The target was an HTH hxlR-type domain-containing protein.

Target sequence: MEKVKTESFVLCPKFEKSFSILGKKWNGLIIDVLLERGPQRFGELKEKIPMLSDRVLVERLKELEAEGIITKAVRCGEGNRLEYFLTEKGEDLQLAMEQIQHWAEKWVKDEECS

Starting nanobody, numbered sequentially rather than by an antibody scheme: QVKLEESGGGLVQAGGSLRLSCAASGSGIKLSAMGWFRQAPGKEREFVADITMHRGLTYYADSVKGRFTIYRDNYKNTVYLQMNSLKPEDTAVYYCNAISLDTGEAYWGQGTQVTVSS

Structure prediction before any mutation:
């Protein structure tokens, strides 16, 4: 029997890089909170992702900033309150995150969520 | 330098409406977001609404959701806040805010008074 020739598969390096960022549970959740709720202070992110420790949150925010997905600014009236914002690069994840949410609403059952 | 000019404040009866506007000017500065904060006498300045300049994503404080609408001019750095169903607790000085895309630096307007009488 002769083998049927198939088209070779080459993993896209850009797509692989994207999942090195988005494939981390906390990175996707942080991005989703910022897409849904807008600019957030550090404590507001902790409130919305309570399982995430302070140390890990600091580390993830640094990673997302280094990747150009988020930035920070001081914007509150009283005191110097640092807020985290999505960049244009981060905002462009909106449609992808919406599709993941749509998929999750369809396929993930309530009893799987603990 | 970015300069923010607010207008549209005033006195209105409860249940009424006002529209605030804020025009940003300054050469060569790109903005990532514009929005509104407010400060009532004796209180801290609080967030009201934001809009992003790239995709036009909007965000609201819970206290104003469904009553206030932020939107922007399609081709200018001008944002508007449509305030409907106004309540006396909306009485405050409303400040325009802008965030520099390049530096994250915040710019503030001088504020416009909104007074809602009962």
């Amino acid at each position: 029997m002769e083998k049927v020739k198939t088209e070779s598969f080459v993993l896209c390096p850009k797509f692989e890089k994207s999942f090195s960022i988005l494939g981390k549970k906390w990175n996707g959740l942080i991005i989703d909170v910022l897409l849904e709720r807008g600019p957030q202070r550090f404590g507001e992110l902790k409130e919305k992702i309570p399982m995430l420790s302070d140390r890990v949150l600091v580390e993830r925010l640094k990673e997302l900033e280094a990747e150009g997905i988020i930035t920070k600014a001081v914007r509150c009236g009283e005191g110097n309150r640092l807020e985290y914002f999505l960049t244009e690069k981060g905002e462009d994840l909106q449609l992808a995150m919406e599709q993941i949410q749509h998929w999750a609403e369809k396929w993930v059952k309530d009893e799987e969520c603990s | 330098q970015v300069k923010l000019e607010e207008s549209g404040g005033g006195l209105v009866q409860a249940g009424g409406s006002l529209r605030l506007s804020c025009a940003a000017s300054g050469s060569g500065i790109k903005l990532s977001a514009m929005g509104w904060f407010r400060q009532a006498p004796g209180k801290e300045r609080e967030f009201v609404a934001d809009i992003t300049m790239h995709r036009g994503l909007t965000y609201y404080a819970d206290s104003v959701k469904g009553r206030f609408t932020i939107y922007r001019d399609n081709y200018k750095n001008t944002v508007y806040l449509q305030m409907n169903s106004l309540k006396p607790e909306d009485t405050a000085v409303y400040y325009c805010n802008a965030i520099s895309l390049d530096t994250g630096e915040a710019y503030w307007g001088q504020g416009t008074q909104v007074t809602v009488s009962s």

All structures and binding outcomes here were computed predictions, not measurements.

## Step 1: Gly104Asn

With Gly104Asn in CDR3, the starting binder was predicted to bind much less strongly. Gly104 had only grazed the target's Lys72 and Ala73, and the variant could not be placed reliably on the target. Those faint contacts did not explain the loss. The starting design remained the template, the best design so far.

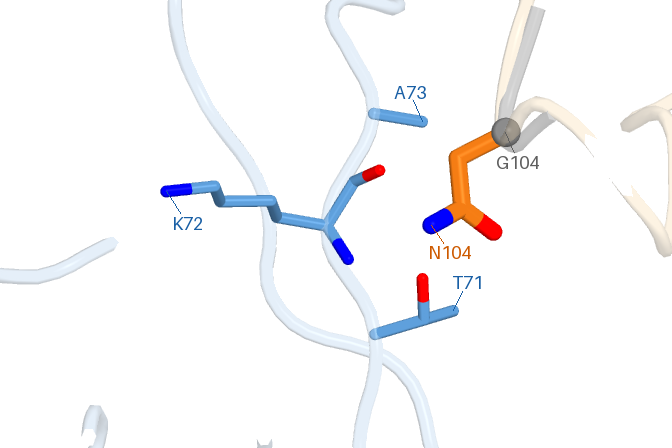
Gly104Asn laid onto the earlier pose near target Thr71, Lys72 and Ala73, with the old residue gray, the new one orange and the target blue. Each close-up shows one of several predicted models, with close polar atoms joined by dashes; only those that persist from model to model count as bonds in the text.

## Step 2: Ser32Leu

Ser32Leu, in CDR1, came out ahead of the template in predicted binding. The serine had just brushed target Glu91, whereas leucine packed against target Phe85 and Thr87. Covering this aromatic patch with a hydrophobic side chain probably outweighed the loss of a contact between framework Arg45 and target Gly77. The edit was carried forward.

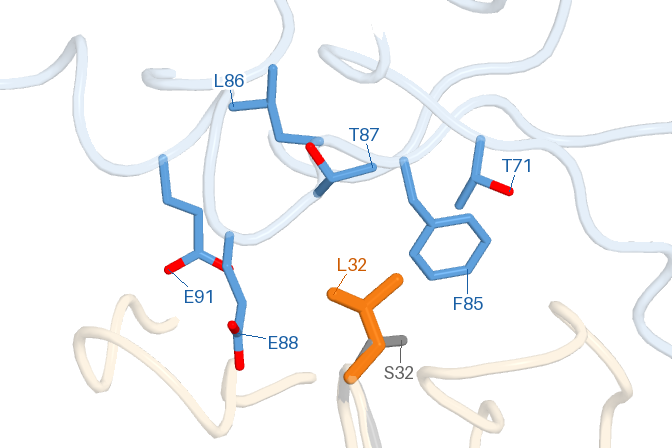
Ser32Leu with target Phe85, Thr87 and Glu91.

## Step 3: Tyr59Ala

Introducing Tyr59Ala in CDR2 gave far looser predicted binding. The tyrosine had lain along the target from Leu35 to Gly38, where a helix runs into a loop, and had hydrogen-bonded to the Leu35 backbone. Alanine has neither the ring nor the hydroxyl for this, which probably explained why no dependable pose emerged. The template kept Tyr59.

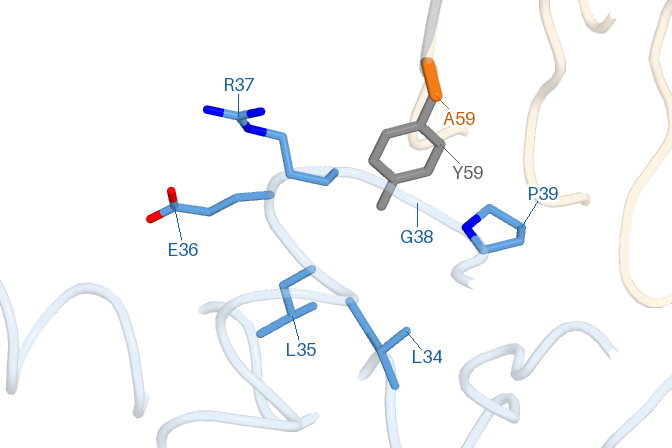
Tyr59Ala laid onto the earlier pose, beside target Leu34 to Pro39.

## Step 4: Leu32His

Edited by Leu32His, the binder was expected to bind less strongly. Histidine packed against target Phe85 and Thr87 just as leucine had, but its polar ring was probably a poorer partner for that surface. The binder's Arg45 regained target Gly77, while its Leu101 lost target Glu88. Leucine was retained.

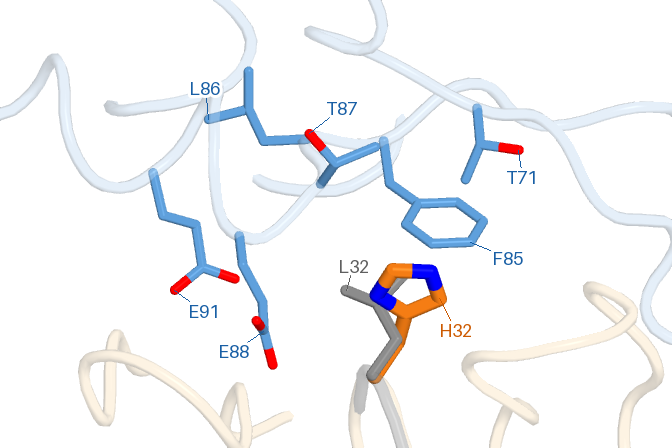
Leu32His with target Phe85, Thr87 and Glu88.

## Step 5: Arg55Tyr

Arg55Tyr, in CDR2, fell far behind the template in predicted binding. Arg55 had gripped an acidic target helix, with packing and a backbone hydrogen bond at Glu91, a salt bridge to Asp92 and a hydrogen bond to Gln94. The variant had no trustworthy pose, plausibly because a neutral ring could not replace the charge pairing. The edit was dropped.

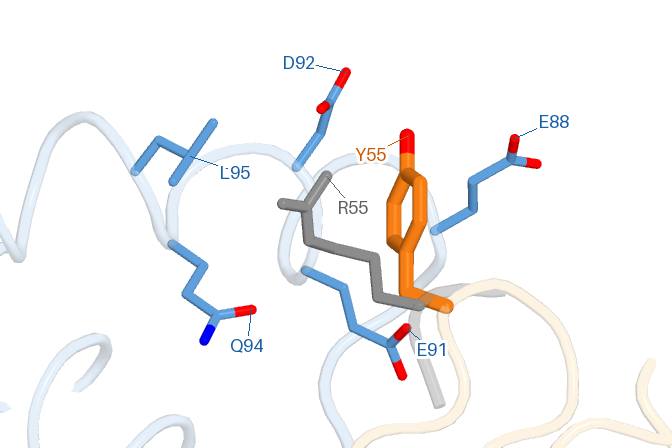
Arg55Tyr with target Glu91, Asp92 and Gln94.

## Step 6: Asp50Trp

With Asp50Trp in CDR2, modelled binding became looser. Asp50 had formed a salt bridge with target Arg75, which tryptophan traded for packing against target Pro39, Arg75 and Phe85. In CDR3, Asn97 lost its hydrogen bond to Arg75 and Ile99 lost its contact with target Ala73. The added bulk apparently could not make up for the polar partners that Arg75 had lost, and Asp50 stayed.

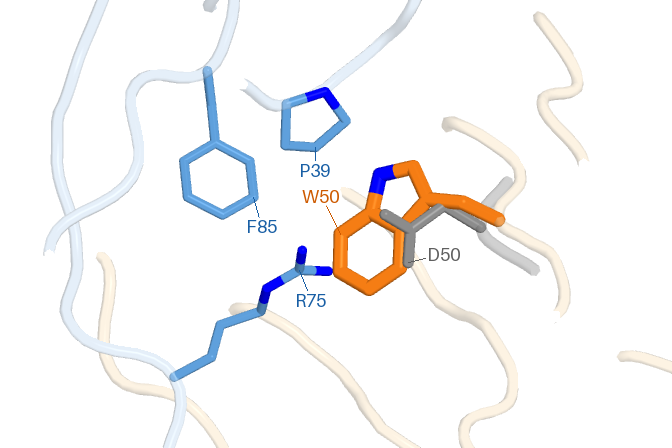
Asp50Trp with target Pro39, Arg75 and Phe85.

## Step 7: Gly104Asn

Given Gly104Asn, the Leu32 template was predicted to bind more strongly. Where glycine had hardly reached the target strand, asparagine packed against Thr71 and hydrogen-bonded to both Thr71 and the Lys72 backbone. The same edit had fared badly in step 1, when the binder still had Ser32. Perhaps Leu32 steadied the pose enough for the amide to find these partners. Asn104 joined the template.

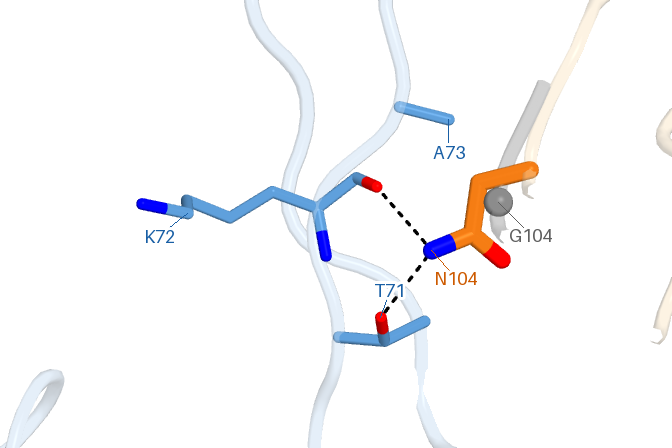
Gly104Asn with target Thr71, Lys72 and Ala73.

## Step 8: His54Arg and Leu101Phe

Together, His54Arg in CDR2 and Leu101Phe in CDR3 ranked far behind the template in predicted binding. His54 had packed against target Glu88, Glu91 and Asp92 and hydrogen-bonded to Asp92, while Leu101 had rested on Glu88. The variant could not be positioned with confidence. Two larger side chains may have crowded this helix, but neither edit could be blamed individually. Both were discarded.

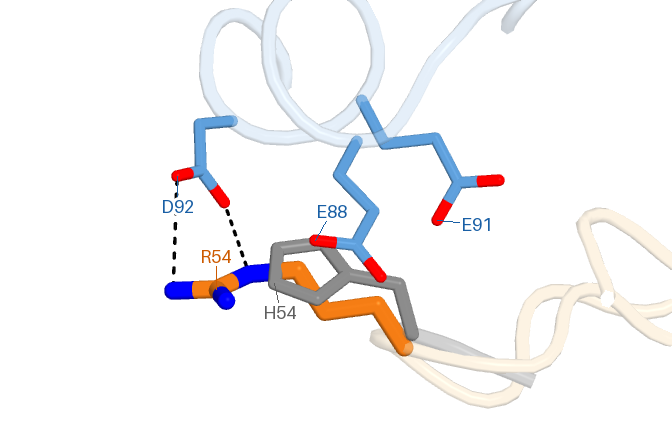
His54Arg with target Glu88, Glu91 and Asp92.

## Step 9: Asp50Glu and Asn97Asp

Introducing Asp50Glu in CDR2 and Asn97Asp in CDR3 loosened predicted binding. Glu50 preserved the salt bridge to target Arg75 and also reached target Pro39, and position 97 went from packing against Arg75 to forming another salt bridge with it. However, the binder's Ile99 lost target Ala73 and its Leu101 lost target Glu88. Accommodating the new pair may have displaced CDR3. The template was unchanged.

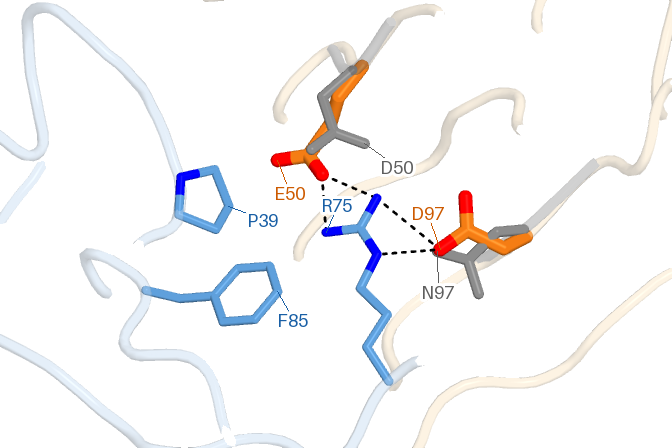
Asp50Glu and Asn97Asp with target Pro39, Arg75 and Phe85.

## Step 10: Arg55Tyr

When the template, now carrying Asn104, received Arg55Tyr, it was expected to bind much less strongly. This time a pose was obtained, in which tyrosine kept the backbone hydrogen bond to target Glu91 and packed against Glu91 and Gln94. The salt bridge to target Asp92 and the hydrogen bond to Gln94 were gone, suggesting that arginine's charged tip mattered more than packing. Arg55 was kept.

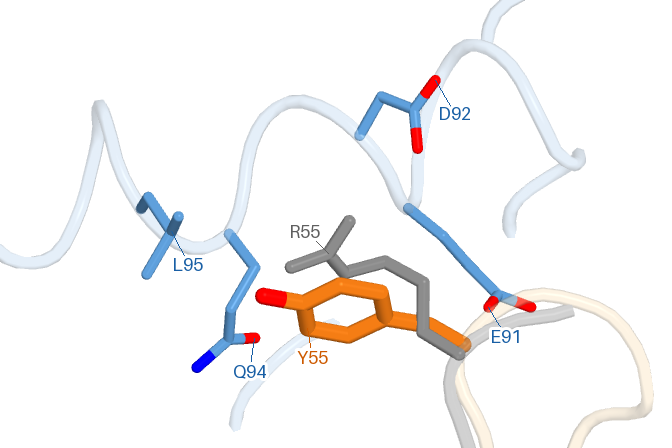
Arg55Tyr with target Glu91, Asp92, Gln94 and Leu95.

## Step 11: Leu57Thr

Leu57Thr, in CDR2, came out behind the template in modelled binding. Leucine had only skimmed target Leu35, Glu91 and Gln94. Threonine made a hydrogen bond to Glu91, but the binder's Arg55 lost its backbone hydrogen bond to that same residue, and framework Trp108 lost target Cys76. The new bond seemed to come at the expense of an existing one, and the edit was set aside.

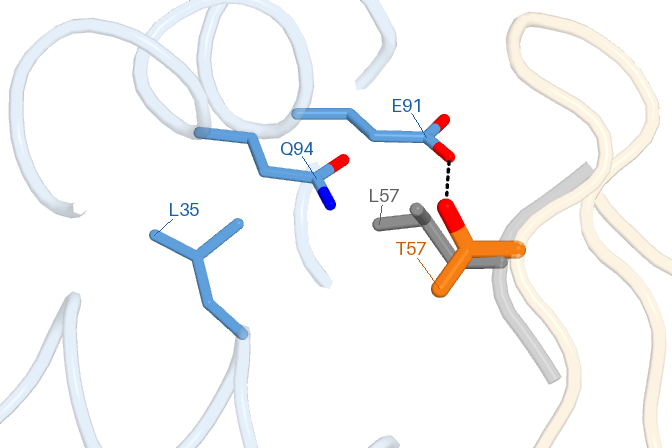
Leu57Thr with target Leu35, Glu91 and Gln94.

## Step 12: Leu32Lys and Leu57Pro

Combining Leu32Lys with Leu57Pro gave far looser predicted binding. Leu32 had covered target Phe85 and Thr87, Leu57 had made only light contact, and the variant had no credible pose. Lysine would bring a charge to a largely nonpolar patch, and proline could distort the CDR2 backbone, so either might have been responsible. Both leucines stayed.

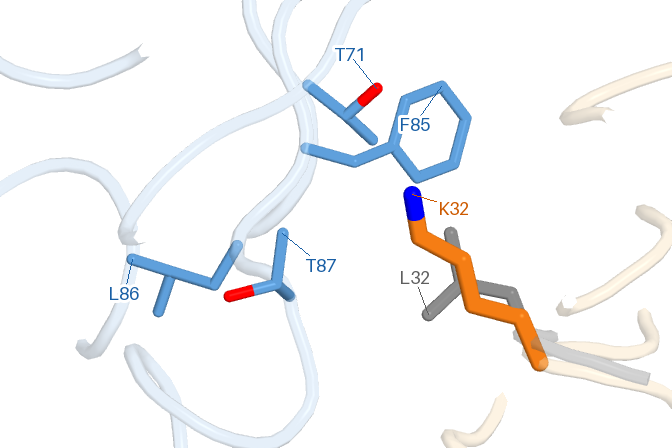
Leu32Lys laid onto the earlier pose, near target Thr71, Phe85 and Thr87.

## Step 13: Thr52Tyr and Leu101Arg

Edited by Thr52Tyr in CDR2 and Leu101Arg in CDR3, the binder was predicted to bind more strongly. Thr52 had packed against and hydrogen-bonded to target Glu91. Tyrosine spread across target Pro39, Phe85, Leu86 and Glu91, and hydrogen-bonded to the Leu86 backbone instead. Arg101 preserved leucine's packing on target Glu88 and added a salt bridge to it.

Nearby, the binder's Ala33 gained contact with Phe85, while His54 stopped packing against target Asp92. Both new side chains looked well matched to their surroundings, so the gain could not be assigned to either alone. Both entered the template.

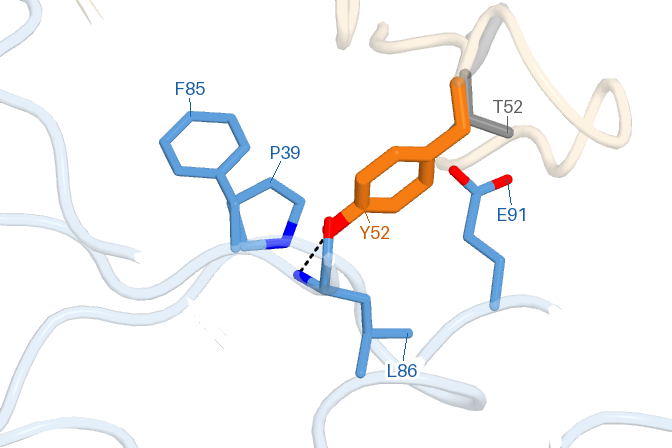
Thr52Tyr with target Pro39, Phe85, Leu86 and Glu91.

## Step 14: Ala106Ser

Ala106Ser, in CDR3, came out about level with the template in predicted binding. Alanine had grazed target Val74 and Arg75, and serine did likewise, also brushing Cys76. The binder's Asn104 and Trp108 gained hydrogen bonds to the target backbone at Lys72 and Cys76, respectively, without evident benefit. This peripheral position seemed to accept either small residue, and the template kept Ala106.

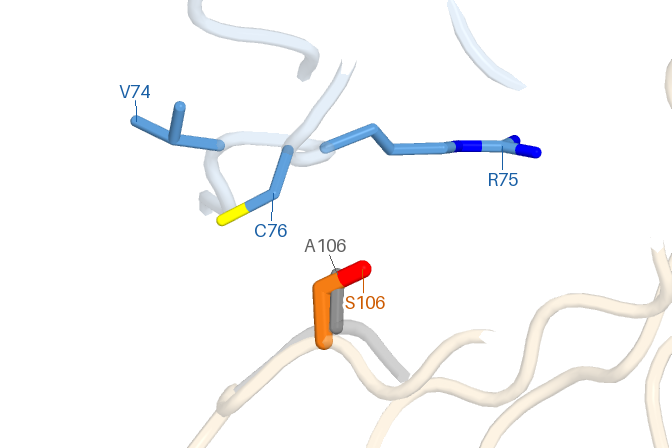
Ala106Ser with target Val74, Arg75 and Cys76.

## Step 15: Tyr52Phe and Leu57Val

With Tyr52Phe and Leu57Val, modelled binding became much looser. Phenylalanine still packed against target Pro39, Phe85 and Glu91 but, lacking the hydroxyl, lost its hold on Leu86. Valine scarcely reached target Gln94, against which leucine had packed. Despite small packing gains elsewhere, the binder's Ala33 lost Phe85, and Arg55 lost its hydrogen bonds to Glu91 and Gln94. The edits probably unsettled CDR2, though their shares could not be separated. Neither was kept.

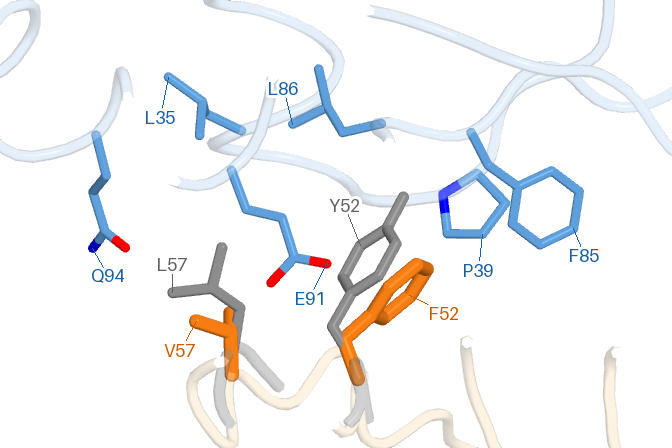
Tyr52Phe and Leu57Val with target Pro39, Phe85, Leu86, Glu91 and Gln94.

## Step 16: Leu57Trp

Carrying Leu57Trp, the binder was expected to bind far less strongly. Leucine had packed against target Gln94, and no reliable pose was found with tryptophan. The large, rigid ring may not have fitted beside the target helix. Since threonine had also been unfavorable, the position seemed to prefer a medium-sized aliphatic side chain. Leu57 remained.

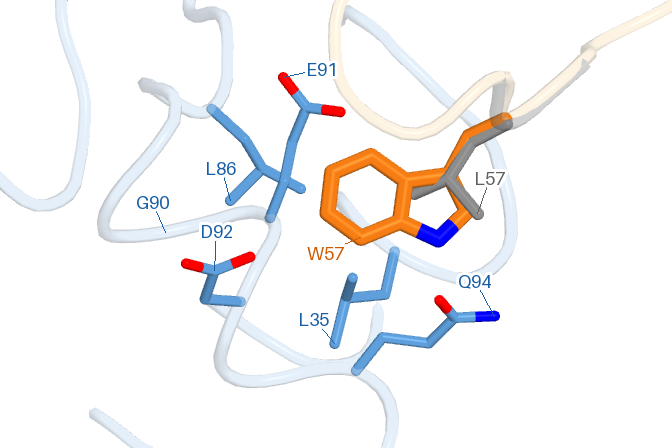
Leu57Trp laid onto the earlier pose, near target Leu35, Glu91 and Gln94.

## Step 17: Tyr52Glu

Tyr52Glu landed far behind the template in predicted binding. It removed the ring that had covered target Pro39, Phe85 and Leu86, along with the hydroxyl bonded to the Leu86 backbone, and left the pose uncertain. A negative charge next to target Glu91 would probably also have been repelled. Tyr52 was retained.

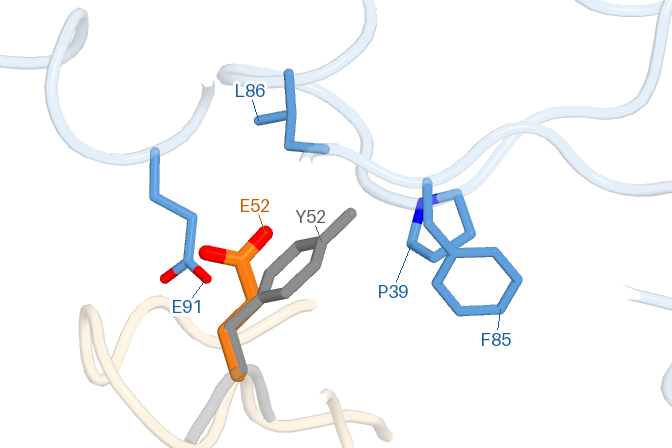
Tyr52Glu laid onto the earlier pose, near target Pro39, Phe85, Leu86 and Glu91.

## Step 18: Gly56Ala and Asn97Asp

Introducing Gly56Ala in CDR2 and Asn97Asp in CDR3 left predicted binding roughly steady. Gly56 had just touched target Glu91, and alanine made no lasting contact. Position 97 exchanged a hydrogen bond to target Arg75 for a salt bridge, while the binder's Ile99 lost its packing on Arg75. With Asp50 already pairing with that arginine, another acid may have had little to add. Neither edit was adopted.

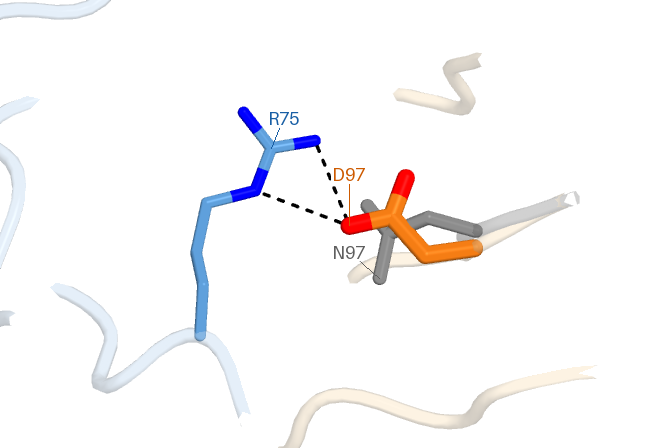
Asn97Asp with target Arg75.

## Step 19: Tyr59Gln

With Tyr59Gln, the binder was predicted to bind much less strongly. Glutamine gave up tyrosine's contacts along target Leu35 to Gly38 and hydrogen-bonded to target Glu83 in a shifted pose. New contacts formed, but the binder's Asp50 now sat near the like-charged Glu83, and Leu32, Tyr52 and His54 lost packing on target Thr87, Leu86 and Glu88, respectively. As in step 3, Tyr59 appeared to anchor the binder's orientation, and it was kept.

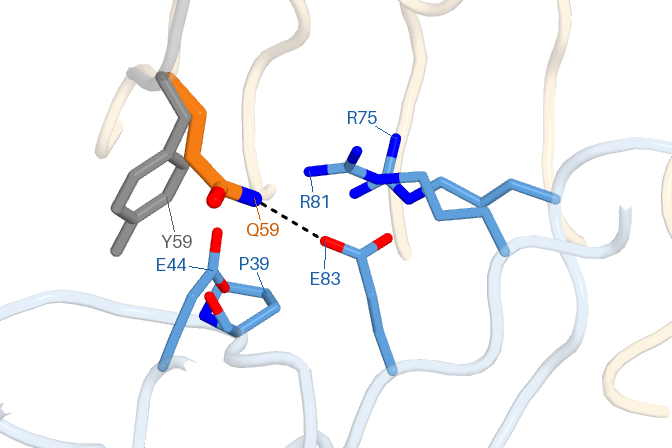
Tyr59Gln, with the old binder laid onto the new pose, near target Pro39, Arg75, Arg81 and Glu83.

## The best design

The best design was the template from step 13, carrying Ser32Leu, Thr52Tyr, Leu101Arg and Gly104Asn. It was predicted to bind far more strongly than the starting nanobody, with a confidently modelled interface.

Final sequence: QVKLEESGGGLVQAGGSLRLSCAASGSGIKLLAMGWFRQAPGKEREFVADIYMHRGLTYYADSVKGRFTIYRDNYKNTVYLQMNSLKPEDTAVYYCNAISRDTNEAYWGQGTQVTVSS

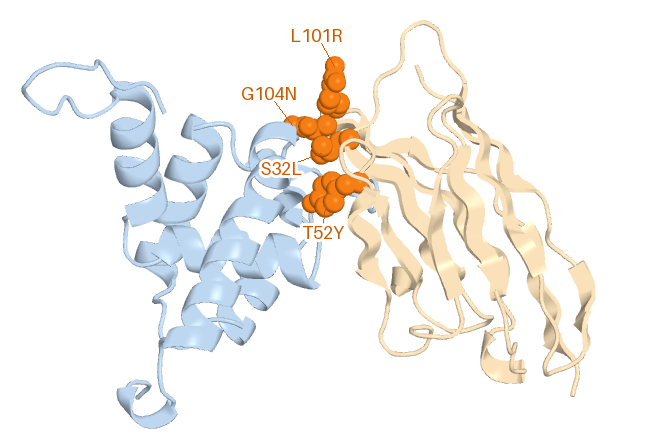
The final complex, with the target pale blue, the binder pale orange and the side chains that differ from the start as orange spheres.

## What the target wanted

The predictions favored nonpolar cover around target Phe85, supplied by the binder's Leu32, Ala33, Ile99 and Tyr52. They also favored hydrogen bonds to the target backbone, from Tyr52 to Leu86 and from Tyr59 to Leu35. Asn104 helped by engaging target Thr71, but only once Leu32 was present.

Charges were best matched locally. The target's acidic helix, with Glu88, Glu91 and Asp92, suited the binder's Arg55 and His54, plus Arg101, which arrived together with Tyr52. Target Arg75 suited a short acid at binder position 50, supported by Asn97 and by packing from Phe37, Ile99 and Trp108.

The predictions argued against giving up the binder's Tyr59 or Arg55, and against histidine at position 32, an acid at 52, tryptophan at 50, or anything much smaller or bulkier than leucine at 57. Extra contacts were not enough in themselves, and were best avoided when they displaced established ones.